# Changing a nanobody's interface with dUTP diphosphatase

The target is dUTP diphosphatase from Bacteria candidate phyla.

Target sequence: MDLRVTKLDPRAVIPEYKTSLAACFDLTVIEDAIVPAHQQVLLRTGLGFGIPKEHAMLIFSRSSTFMKFGVILANGVGMIDSDYSGETDEIFLAVLNPGMDDVKIQAGSRVAQAMIIERPTMRFVEGPAEDINRGSFGTTGGHGAPGV

Starting nanobody, numbered sequentially along the chain: EVQLVESGGGVVQPGRSLRLSCAASGFTISRSFMHWVRQAPGKGLEWIGNIFNPRLIQYNPSLKSLVTISRDDSTNTLYLQMNSLRAEDTAIYYCARAPGGALTPDPELIPFDYWGKGTLVTVSS

Here is the predicted structure of the unmutated complex.
């Protein structure tokens, strides 16, 4: 399945799956940035994606994002819908510095990773909770089951 | 080399409108987070807002109804439209660049790398 990727900036780095079984691809920041203590900053990737219909892109921290760069994703997990695909729809990494000192992130750093997931279209239909089948002690032995 | 030159300041009557310009050279404005900041006499810096592209424009909540930030990519120029000017809008207005998109209204916490020289706006009858 093909994923359209567009360089919205000539410095953008086209991602790759590092192995045939990799679930995620890395997202590379394209500019030096300072993330002040306790502040949130948007980091540029220079990339836009043509996410297929019935799919979404999820953005996660890498295992080294905090250990190496001292930042976390400010939104926890980024969610990119398939209609975020125009010329002004650059992927940003929203990062938070929870530490006490300013952090510098260099251009070329792989600060996050992403995956494409299939998402179904749902209609909400209100209804009662379903009963749970409880084949428990009490149903087979009357009052003989261990209590307590 | 990076240069930012503000223009369009001057003396203006209360209630009137004014548009400031910031001519950028040495970099492409459409690939940068560009900010407007002002400093009233005897006061600290006040962040007005920023723009990265037409769909990513942010304003200081206290100024949002009074200002509009825009740009012209073909002339590499940033704009600040100010409406219903008041005496308290008297300030030196600066354009500035930061390497990342800051989401704070506190300009002391934004890591600006280049500043213009500023343009003075005086709101006076």
């Amino acid at each position: 399945m093909d994923l359209r990727v567009t360089k919205l900036d000539p410095r953008a780095v086209i991602p790759e799956y590092k192995t045939s079984l990799a679930a995620c691809f890395d997202l590379t920041v394209i500019e030096d940035a300072i993330v002040p203590a306790h502040q949130q900053v948007l980091l540029r990737t220079g990339l836009g994606f043509g996410i297929p219909k019935e799919h979404a892109m999820l953005i996660f921290s890498r295992s080294s994002t905090f250990m190496k760069f001292g930042v976390i994703l400010a939104n926890g997990v980024g969610m990119i819908d398939s209609d975020y695909s125009g010329e002004t729809d650059e992927i940003f990494l929203a990062v938070l510095n929870p530490g006490m000192d300013d952090v510098k992130i260099q251009a070329g750093s792989r600060v996050a990773q992403a995956m494409i997931i299939e998402r179904p279209t749902m209609r909400f239909v209100e209804g009662p909770a379903e009963d749970i089948n409880r084949g428990s002690f009490g149903t087979t032995g009357g009052h003989g089951a261990p209590g307590v | 080399e990076v240069q930012l030159v503000e223009s369009g300041g001057g003396v203006v009557q209360p209630g009137r409108s004014l548009r400031l310009s910031c001519a950028a050279s040495g970099f492409t404005i459409s690939r940068s987070f560009m900010h407007w900041v002002r400093q009233a006499p005897g006061k600290g810096l006040e962040w007005i807002g920023n723009i990265f592209n037409p769909r990513l424009i942010q304003y200081n909540p206290s100024l949002k109804s009074l200002v509009t930030i825009s740009r012209d990519d073909s002339t590499n120029t940033l704009y600040l439209q100010m409406n219903s000017l008041r005496a308290e809008d008297t300030a030196i207005y600066y354009c500035a660049r930061a390497p990342g998109g800051a989401l704070t209204p506190d300009p002391e916490l934004i890591p600006f790398d280049y500043w213009g020289k500023g343009t003075l706006v005086t709101v006076s009858s």

All structures and binding outcomes here are computational predictions, and none has been measured.

## Step 1: Asn53Ser/Leu103Phe

Asn53Ser/Leu103Phe scores below the starting design. Originally, binder Asn53 in CDR2 hydrogen-bonds to the backbone of target Thr88, and Leu103 in CDR3 rests against target Gln40 and Leu42. Serine may be too short or phenylalanine too bulky, but the variant cannot be placed reliably. The starting design remains the current lead.

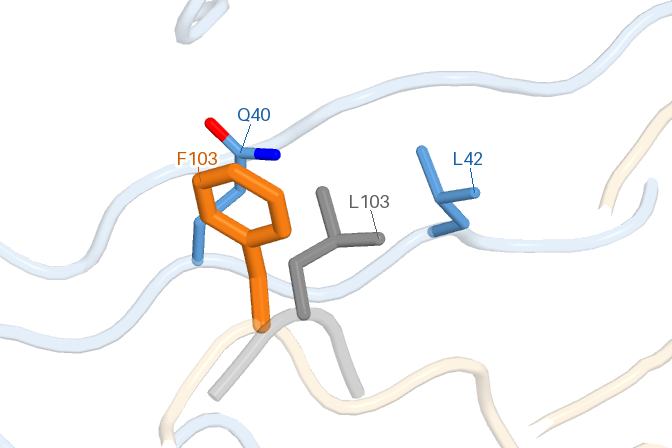
Leu103Phe beside target Gln40 and Leu42, with the old side chain gray, the new one orange and target residues blue. Each close-up shows one of several predicted models, with close polar atoms joined by dashes; the discussion ignores those that don't recur across predictions.

## Step 2: Phe52Leu/Gly101Glu/Ala102Asp/Pro111Gly

Phe52Leu/Gly101Glu/Ala102Asp/Pro111Gly is predicted to be very harmful. In the current lead, Phe52 in CDR2 lies against target Arg44, Glu90 and Phe92. In CDR3, Gly101 shares a backbone hydrogen bond with target Leu42, Ala102 grazes target Gln40, and Pro111 meets target Ile34. The new arrangement is uncertain, though removing two rings and adding two charges could weaken this packing.

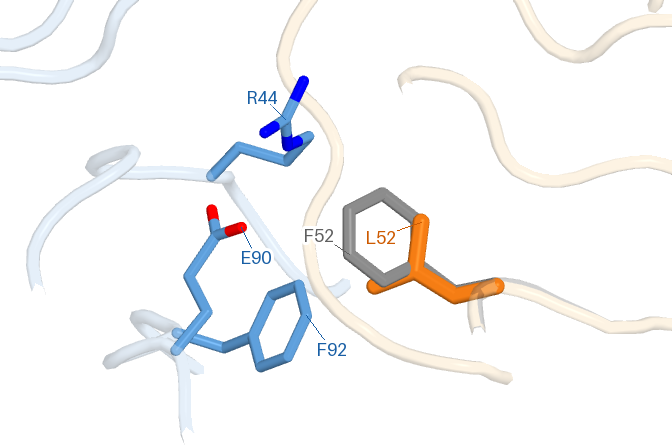
Phe52Leu, overlaid on the earlier pose, with target Arg44, Glu90 and Phe92.

## Step 3: Phe33Val/Gly100Met

With Phe33Val/Gly100Met, the design scores far below the current lead. Phe33 in CDR1 covers target Leu42, Arg44 and Phe92, while binder Gly100 only brushes target Val41 and Leu42. No dependable pose emerges, but valine probably cannot span the surface that the ring covers.

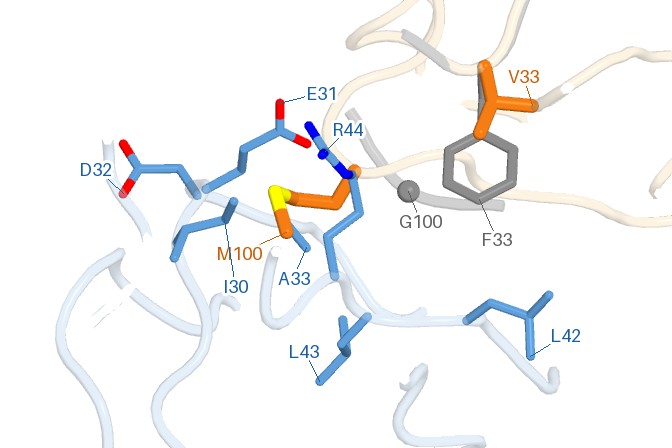
Phe33Val/Gly100Met, overlaid on the earlier pose, near target Ala33, Leu42 and Arg44.

## Step 4: Phe52Ile/Asn53Tyr/Thr104Lys/Pro111Ile

Phe52Ile/Asn53Tyr/Thr104Lys/Pro111Ile also scores far below the current lead. CDR2 loses its ring against target Phe92 and gains one where asparagine met target Thr88, which may distort the fit. Binder Thr104 had little contact to lose, just reaching target Gln39. The new contacts are unresolved.

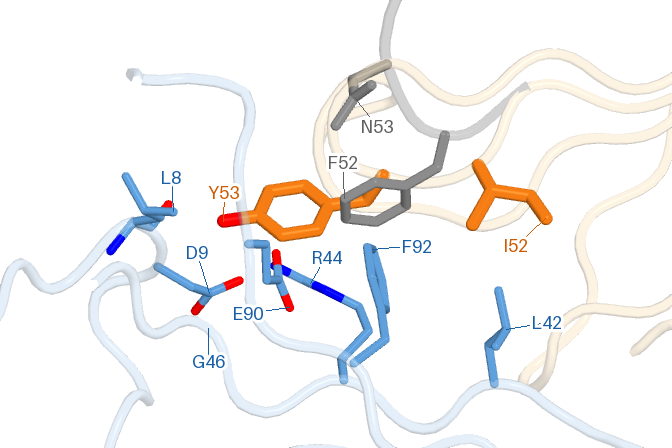
Phe52Ile/Asn53Tyr, overlaid on the earlier pose, near target Arg44, Glu90 and Phe92.

## Step 5: Phe52Leu/Asn53Asp/Leu56Phe/Leu103Ile

The combination Phe52Leu/Asn53Asp/Leu56Phe/Leu103Ile is predicted to be harmful. Binder Phe52 and Leu56 both contact target Phe92, and here they exchange side chains. The position of the ring may matter more than the loop's composition, although four changes and an uncertain pose leave the cause open.

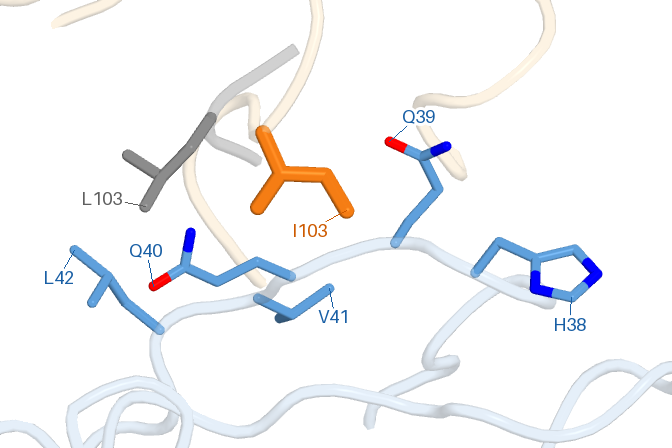
Leu103Ile, overlaid on the earlier pose, near target Gln40, Val41 and Leu42.

## Step 6: Arg31His/Phe52Trp/Asn53Gln/Leu109Ile

Arg31His/Phe52Trp/Asn53Gln/Leu109Ile scores far below the current lead. Arg31 in CDR1 leans on target Pro10 and makes a backbone hydrogen bond to target Arg44, while Leu109 in CDR3 meets target Gln39. The replacements are chemically related to the originals, yet give no reliable placement, suggesting that size and shape matter too.

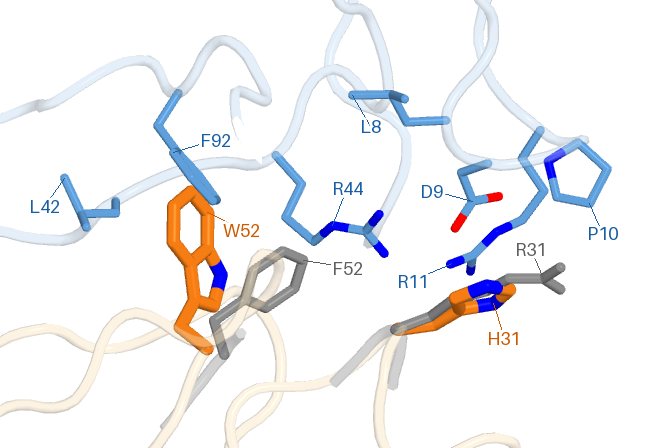
Arg31His/Phe52Trp, overlaid on the earlier pose, near target Pro10, Arg44 and Phe92.

## Step 7: Gly100Thr/Ala102Ile/Leu109Gly/Pro111Leu

Gly100Thr/Ala102Ile/Leu109Gly/Pro111Leu scores far above the current lead, and all four CDR3 changes are carried forward. Binder Thr100 settles against target Ala33 and Val41, where glycine offered little, and binder Leu111 reaches target Pro36 as well as Ile34. Binder Ile102 and Gly109 make only glancing contact.

Among unchanged binder residues, Leu103 gains target Val41 and Ala94, while Phe33 loses target Leu42. Fuller coverage of the target's nonpolar strand residues plausibly explains the gain, but no single change can be credited.

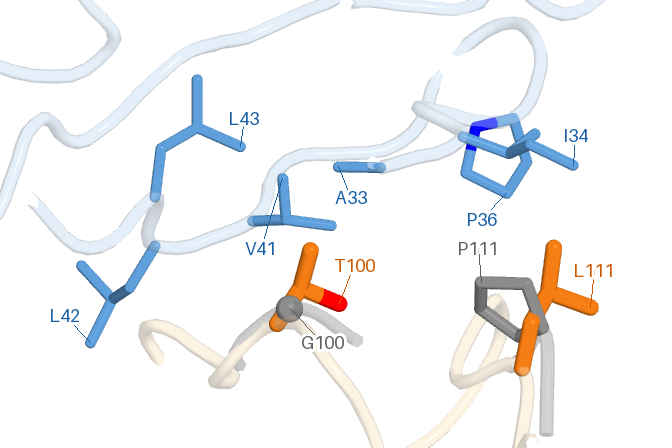
Gly100Thr/Pro111Leu with target Ala33, Ile34, Pro36 and Val41.

## Step 8: Phe52Ile/Arg55Lys

Phe52Ile/Arg55Lys is predicted to be very harmful. Arg55 in CDR2 forms a salt bridge with target Asp89. Lysine keeps the charge but lacks arginine's broad hydrogen-bonding group, and isoleucine removes the ring facing target Phe92. Either could contribute, as the variant has no trustworthy pose.

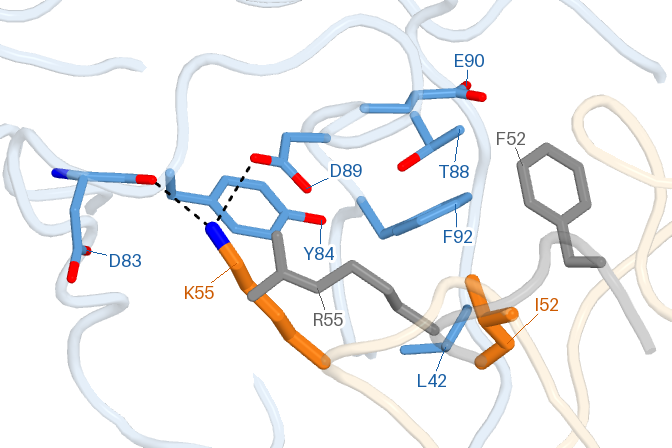
Phe52Ile/Arg55Lys with target Asp89, Glu90 and Phe92.

## Step 9: Arg31Leu/Arg55Gly

The pair Arg31Leu/Arg55Gly scores far below the current lead. Binder Arg31 now lies against target Asp9 as well as Pro10, so both arginines sit beside target aspartates. The new contacts are uncertain, but glycine cannot form the salt bridge, and losing both charges probably worsens the electrostatic match.

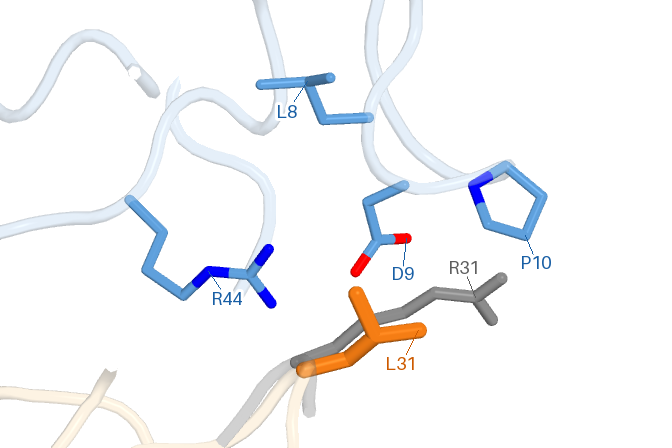
Arg31Leu with target Leu8, Asp9, Pro10 and Arg44.

## Step 10: Ile57Leu/Pro99Asn

Ile57Leu/Pro99Asn is predicted to be helpful, and both changes join the current lead. In CDR3, Pro99 only skimmed target Glu31, Asp32 and Arg44, whereas Asn99 rests against target Glu31. A polar amide may suit this charged patch. Position 57 in CDR2 has no steady target contact before or after, but could act indirectly.

Binder Arg55 gains packing against target Tyr84 and Asp89, and binder Leu56 reaches target Leu42. Meanwhile, binder Leu111 loses target Pro36, and binder Asn53 keeps only its hydrogen bond to target Thr88.

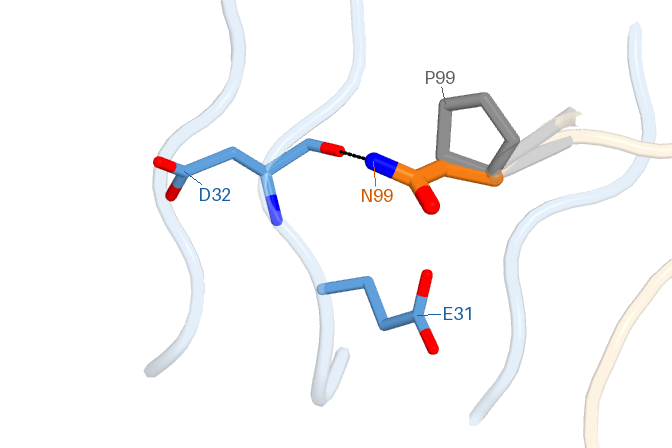
Pro99Asn with target Glu31 and Asp32.

## Step 11: Asn53Ser/Asn99Pro/Thr100Ser/Ile102Leu

Asn53Ser/Asn99Pro/Thr100Ser/Ile102Leu scores far below the current lead. Proline returns beside target Glu31, and binder position 100 loses a methyl group that may support packing on target Ala33 and Val41. The bond to target Thr88 could also suffer, although the pose is too uncertain to tell.

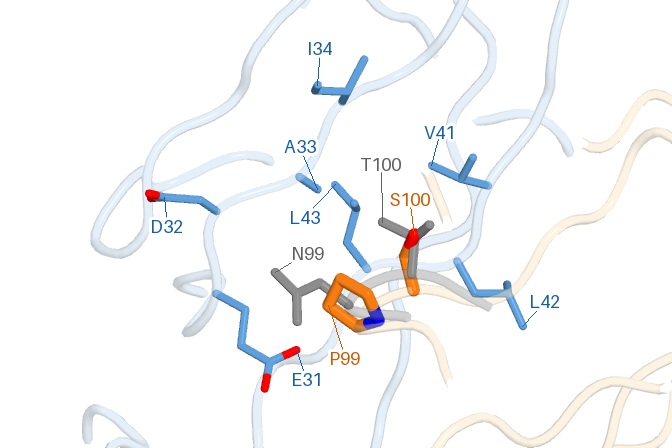
Asn99Pro/Thr100Ser with target Glu31, Ala33 and Val41.

## Step 12: Phe52Leu/Leu56Val/Gly101Phe/Glu108Arg

Together, Phe52Leu/Leu56Val/Gly101Phe/Glu108Arg are predicted to be very harmful. Two binder side chains facing target Phe92 shrink, a ring appears at the backbone bond to target Leu42, and the CDR3 residue against target Gln39 reverses charge. Without a reliable structure, any of these remains a possible cause.

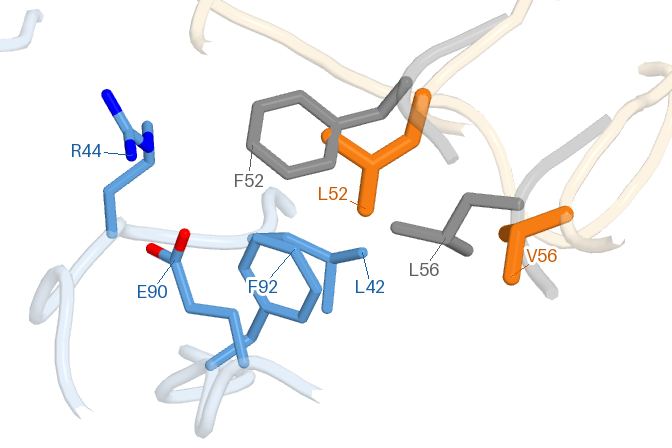
Phe52Leu/Leu56Val, overlaid on the earlier pose, with target Leu42, Arg44, Glu90 and Phe92.

## Step 13: Phe52Lys/Gly101Val

Phe52Lys/Gly101Val scores far below the current lead. Lysine might pair with target Glu90, but it gives up aromatic packing and brings positive charge near target Arg44. Branched valine may obstruct the backbone's approach to target Leu42. The variant's placement is too doubtful to confirm either idea.

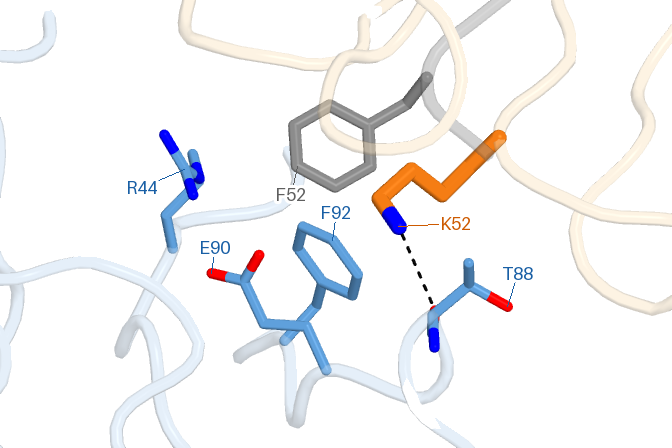
Phe52Lys with target Arg44, Thr88, Glu90 and Phe92.

## Step 14: Phe52Tyr/Leu103Phe

Phe52Tyr/Leu103Phe is predicted to be harmful. Binder Tyr52 keeps the ring's contacts and adds hydrogen bonds to target Arg44 and Glu90. Binder Phe103 retains target Gln40 and Ala94 and gains Ala74, but loses Val41 and Leu42. That lost strand packing may outweigh the new bonds, though neither change is tested alone.

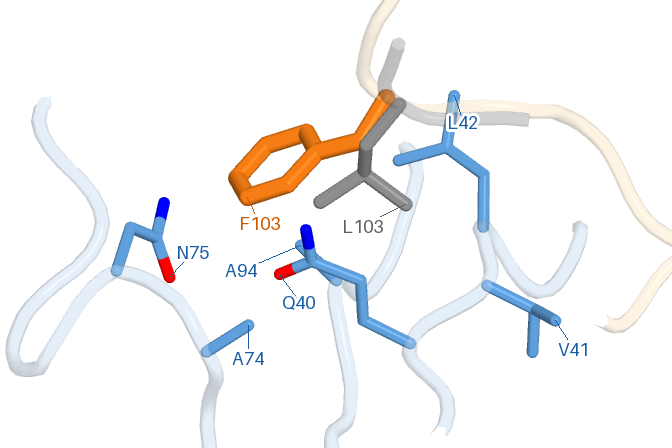
Leu103Phe with target Gln40, Val41, Leu42, Ala74 and Ala94.

## Step 15: Asn99Val/Thr100Tyr

With Asn99Val/Thr100Tyr, the design scores far below the current lead. Valine puts a nonpolar group beside target Glu31, and tyrosine may be too large for threonine's place against target Ala33 and Val41. The new contacts cannot be assigned confidently.

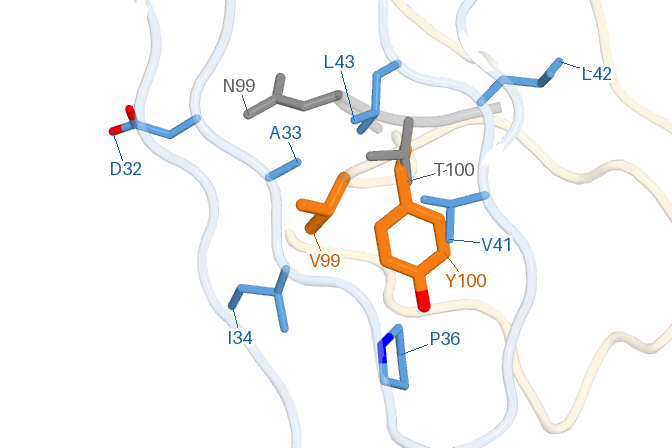
Asn99Val/Thr100Tyr with target Asp32, Ala33 and Val41.

## Step 16: Asn53Ser/Gly101Ser

Asn53Ser/Gly101Ser is predicted to be very harmful. Both original residues hydrogen-bond to the target backbone, at Thr88 and Leu42 respectively. No clear pose results, but serine may be too short for the first site and already too large for the second.

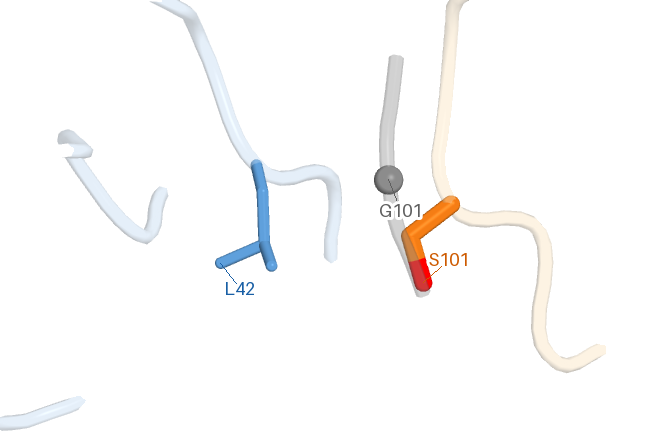
Gly101Ser with target Leu42.

## Step 17: Gly101Ile/Leu103Ser

Gly101Ile/Leu103Ser scores far below the current lead. Isoleucine may crowd the backbone bond to target Leu42, while small, polar serine is unlikely to replace leucine against target Gln40, Val41, Leu42 and Ala94. The variant's arrangement is again uncertain.

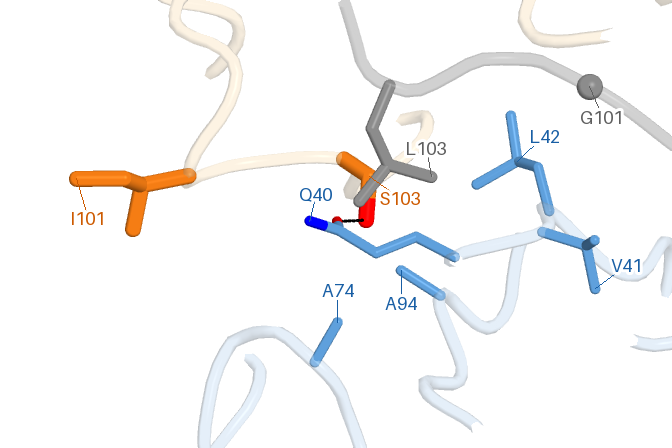
Gly101Ile/Leu103Ser with target Gln40, Val41, Leu42 and Ala94.

## Ile57Leu/Pro99Asn/Gly100Thr/Ala102Ile/Leu109Gly/Pro111Leu

The best design combines the changes from steps 7 and 10. It scores far above the starting nanobody, and its interface is predicted with moderate confidence.

Final sequence: EVQLVESGGGVVQPGRSLRLSCAASGFTISRSFMHWVRQAPGKGLEWIGNIFNPRLLQYNPSLKSLVTISRDDSTNTLYLQMNSLRAEDTAIYYCARANTGILTPDPEGILFDYWGKGTLVTVSS

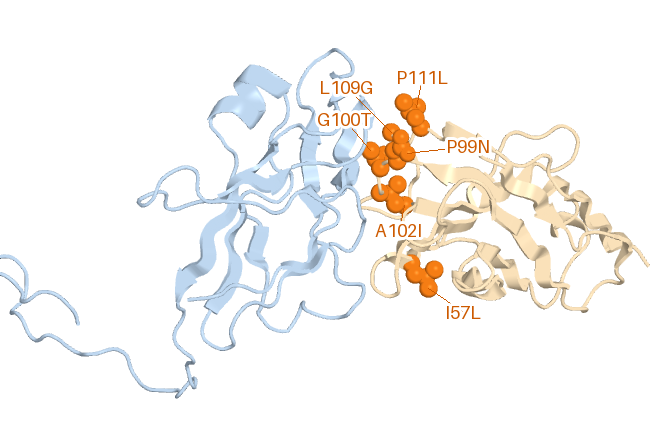
The final complex, with the target pale blue, the binder pale orange and side chains that differ from the start as orange spheres.

## What this target wants from a binder

In CDR3, the predictions favor a close fit to the target's strands: compact Thr100 against target Ala33 and Val41, Gly101 bonded to the backbone of target Leu42, and leucines at 103 and 111 covering target Val41, Leu42, Ala94 and Ile34. Polar Asn99 and Glu108 meet target Glu31 and Gln39.

In CDR1 and CDR2, they favor phenylalanines at 33 and 52 against target Arg44 and Phe92, supported by binder Leu56. Around these, the binder's Asn53 bonds to target Thr88, and its arginines at 31 and 55 face target Asp9 and Asp89.

The predictions argue against removing those rings or positive charges, adding a side chain at binder position 101, or replacing binder Leu103. Because every step combines changes, these preferences are inferences, best supported where losses recur, as at binder positions 52, 53, 101 and 103.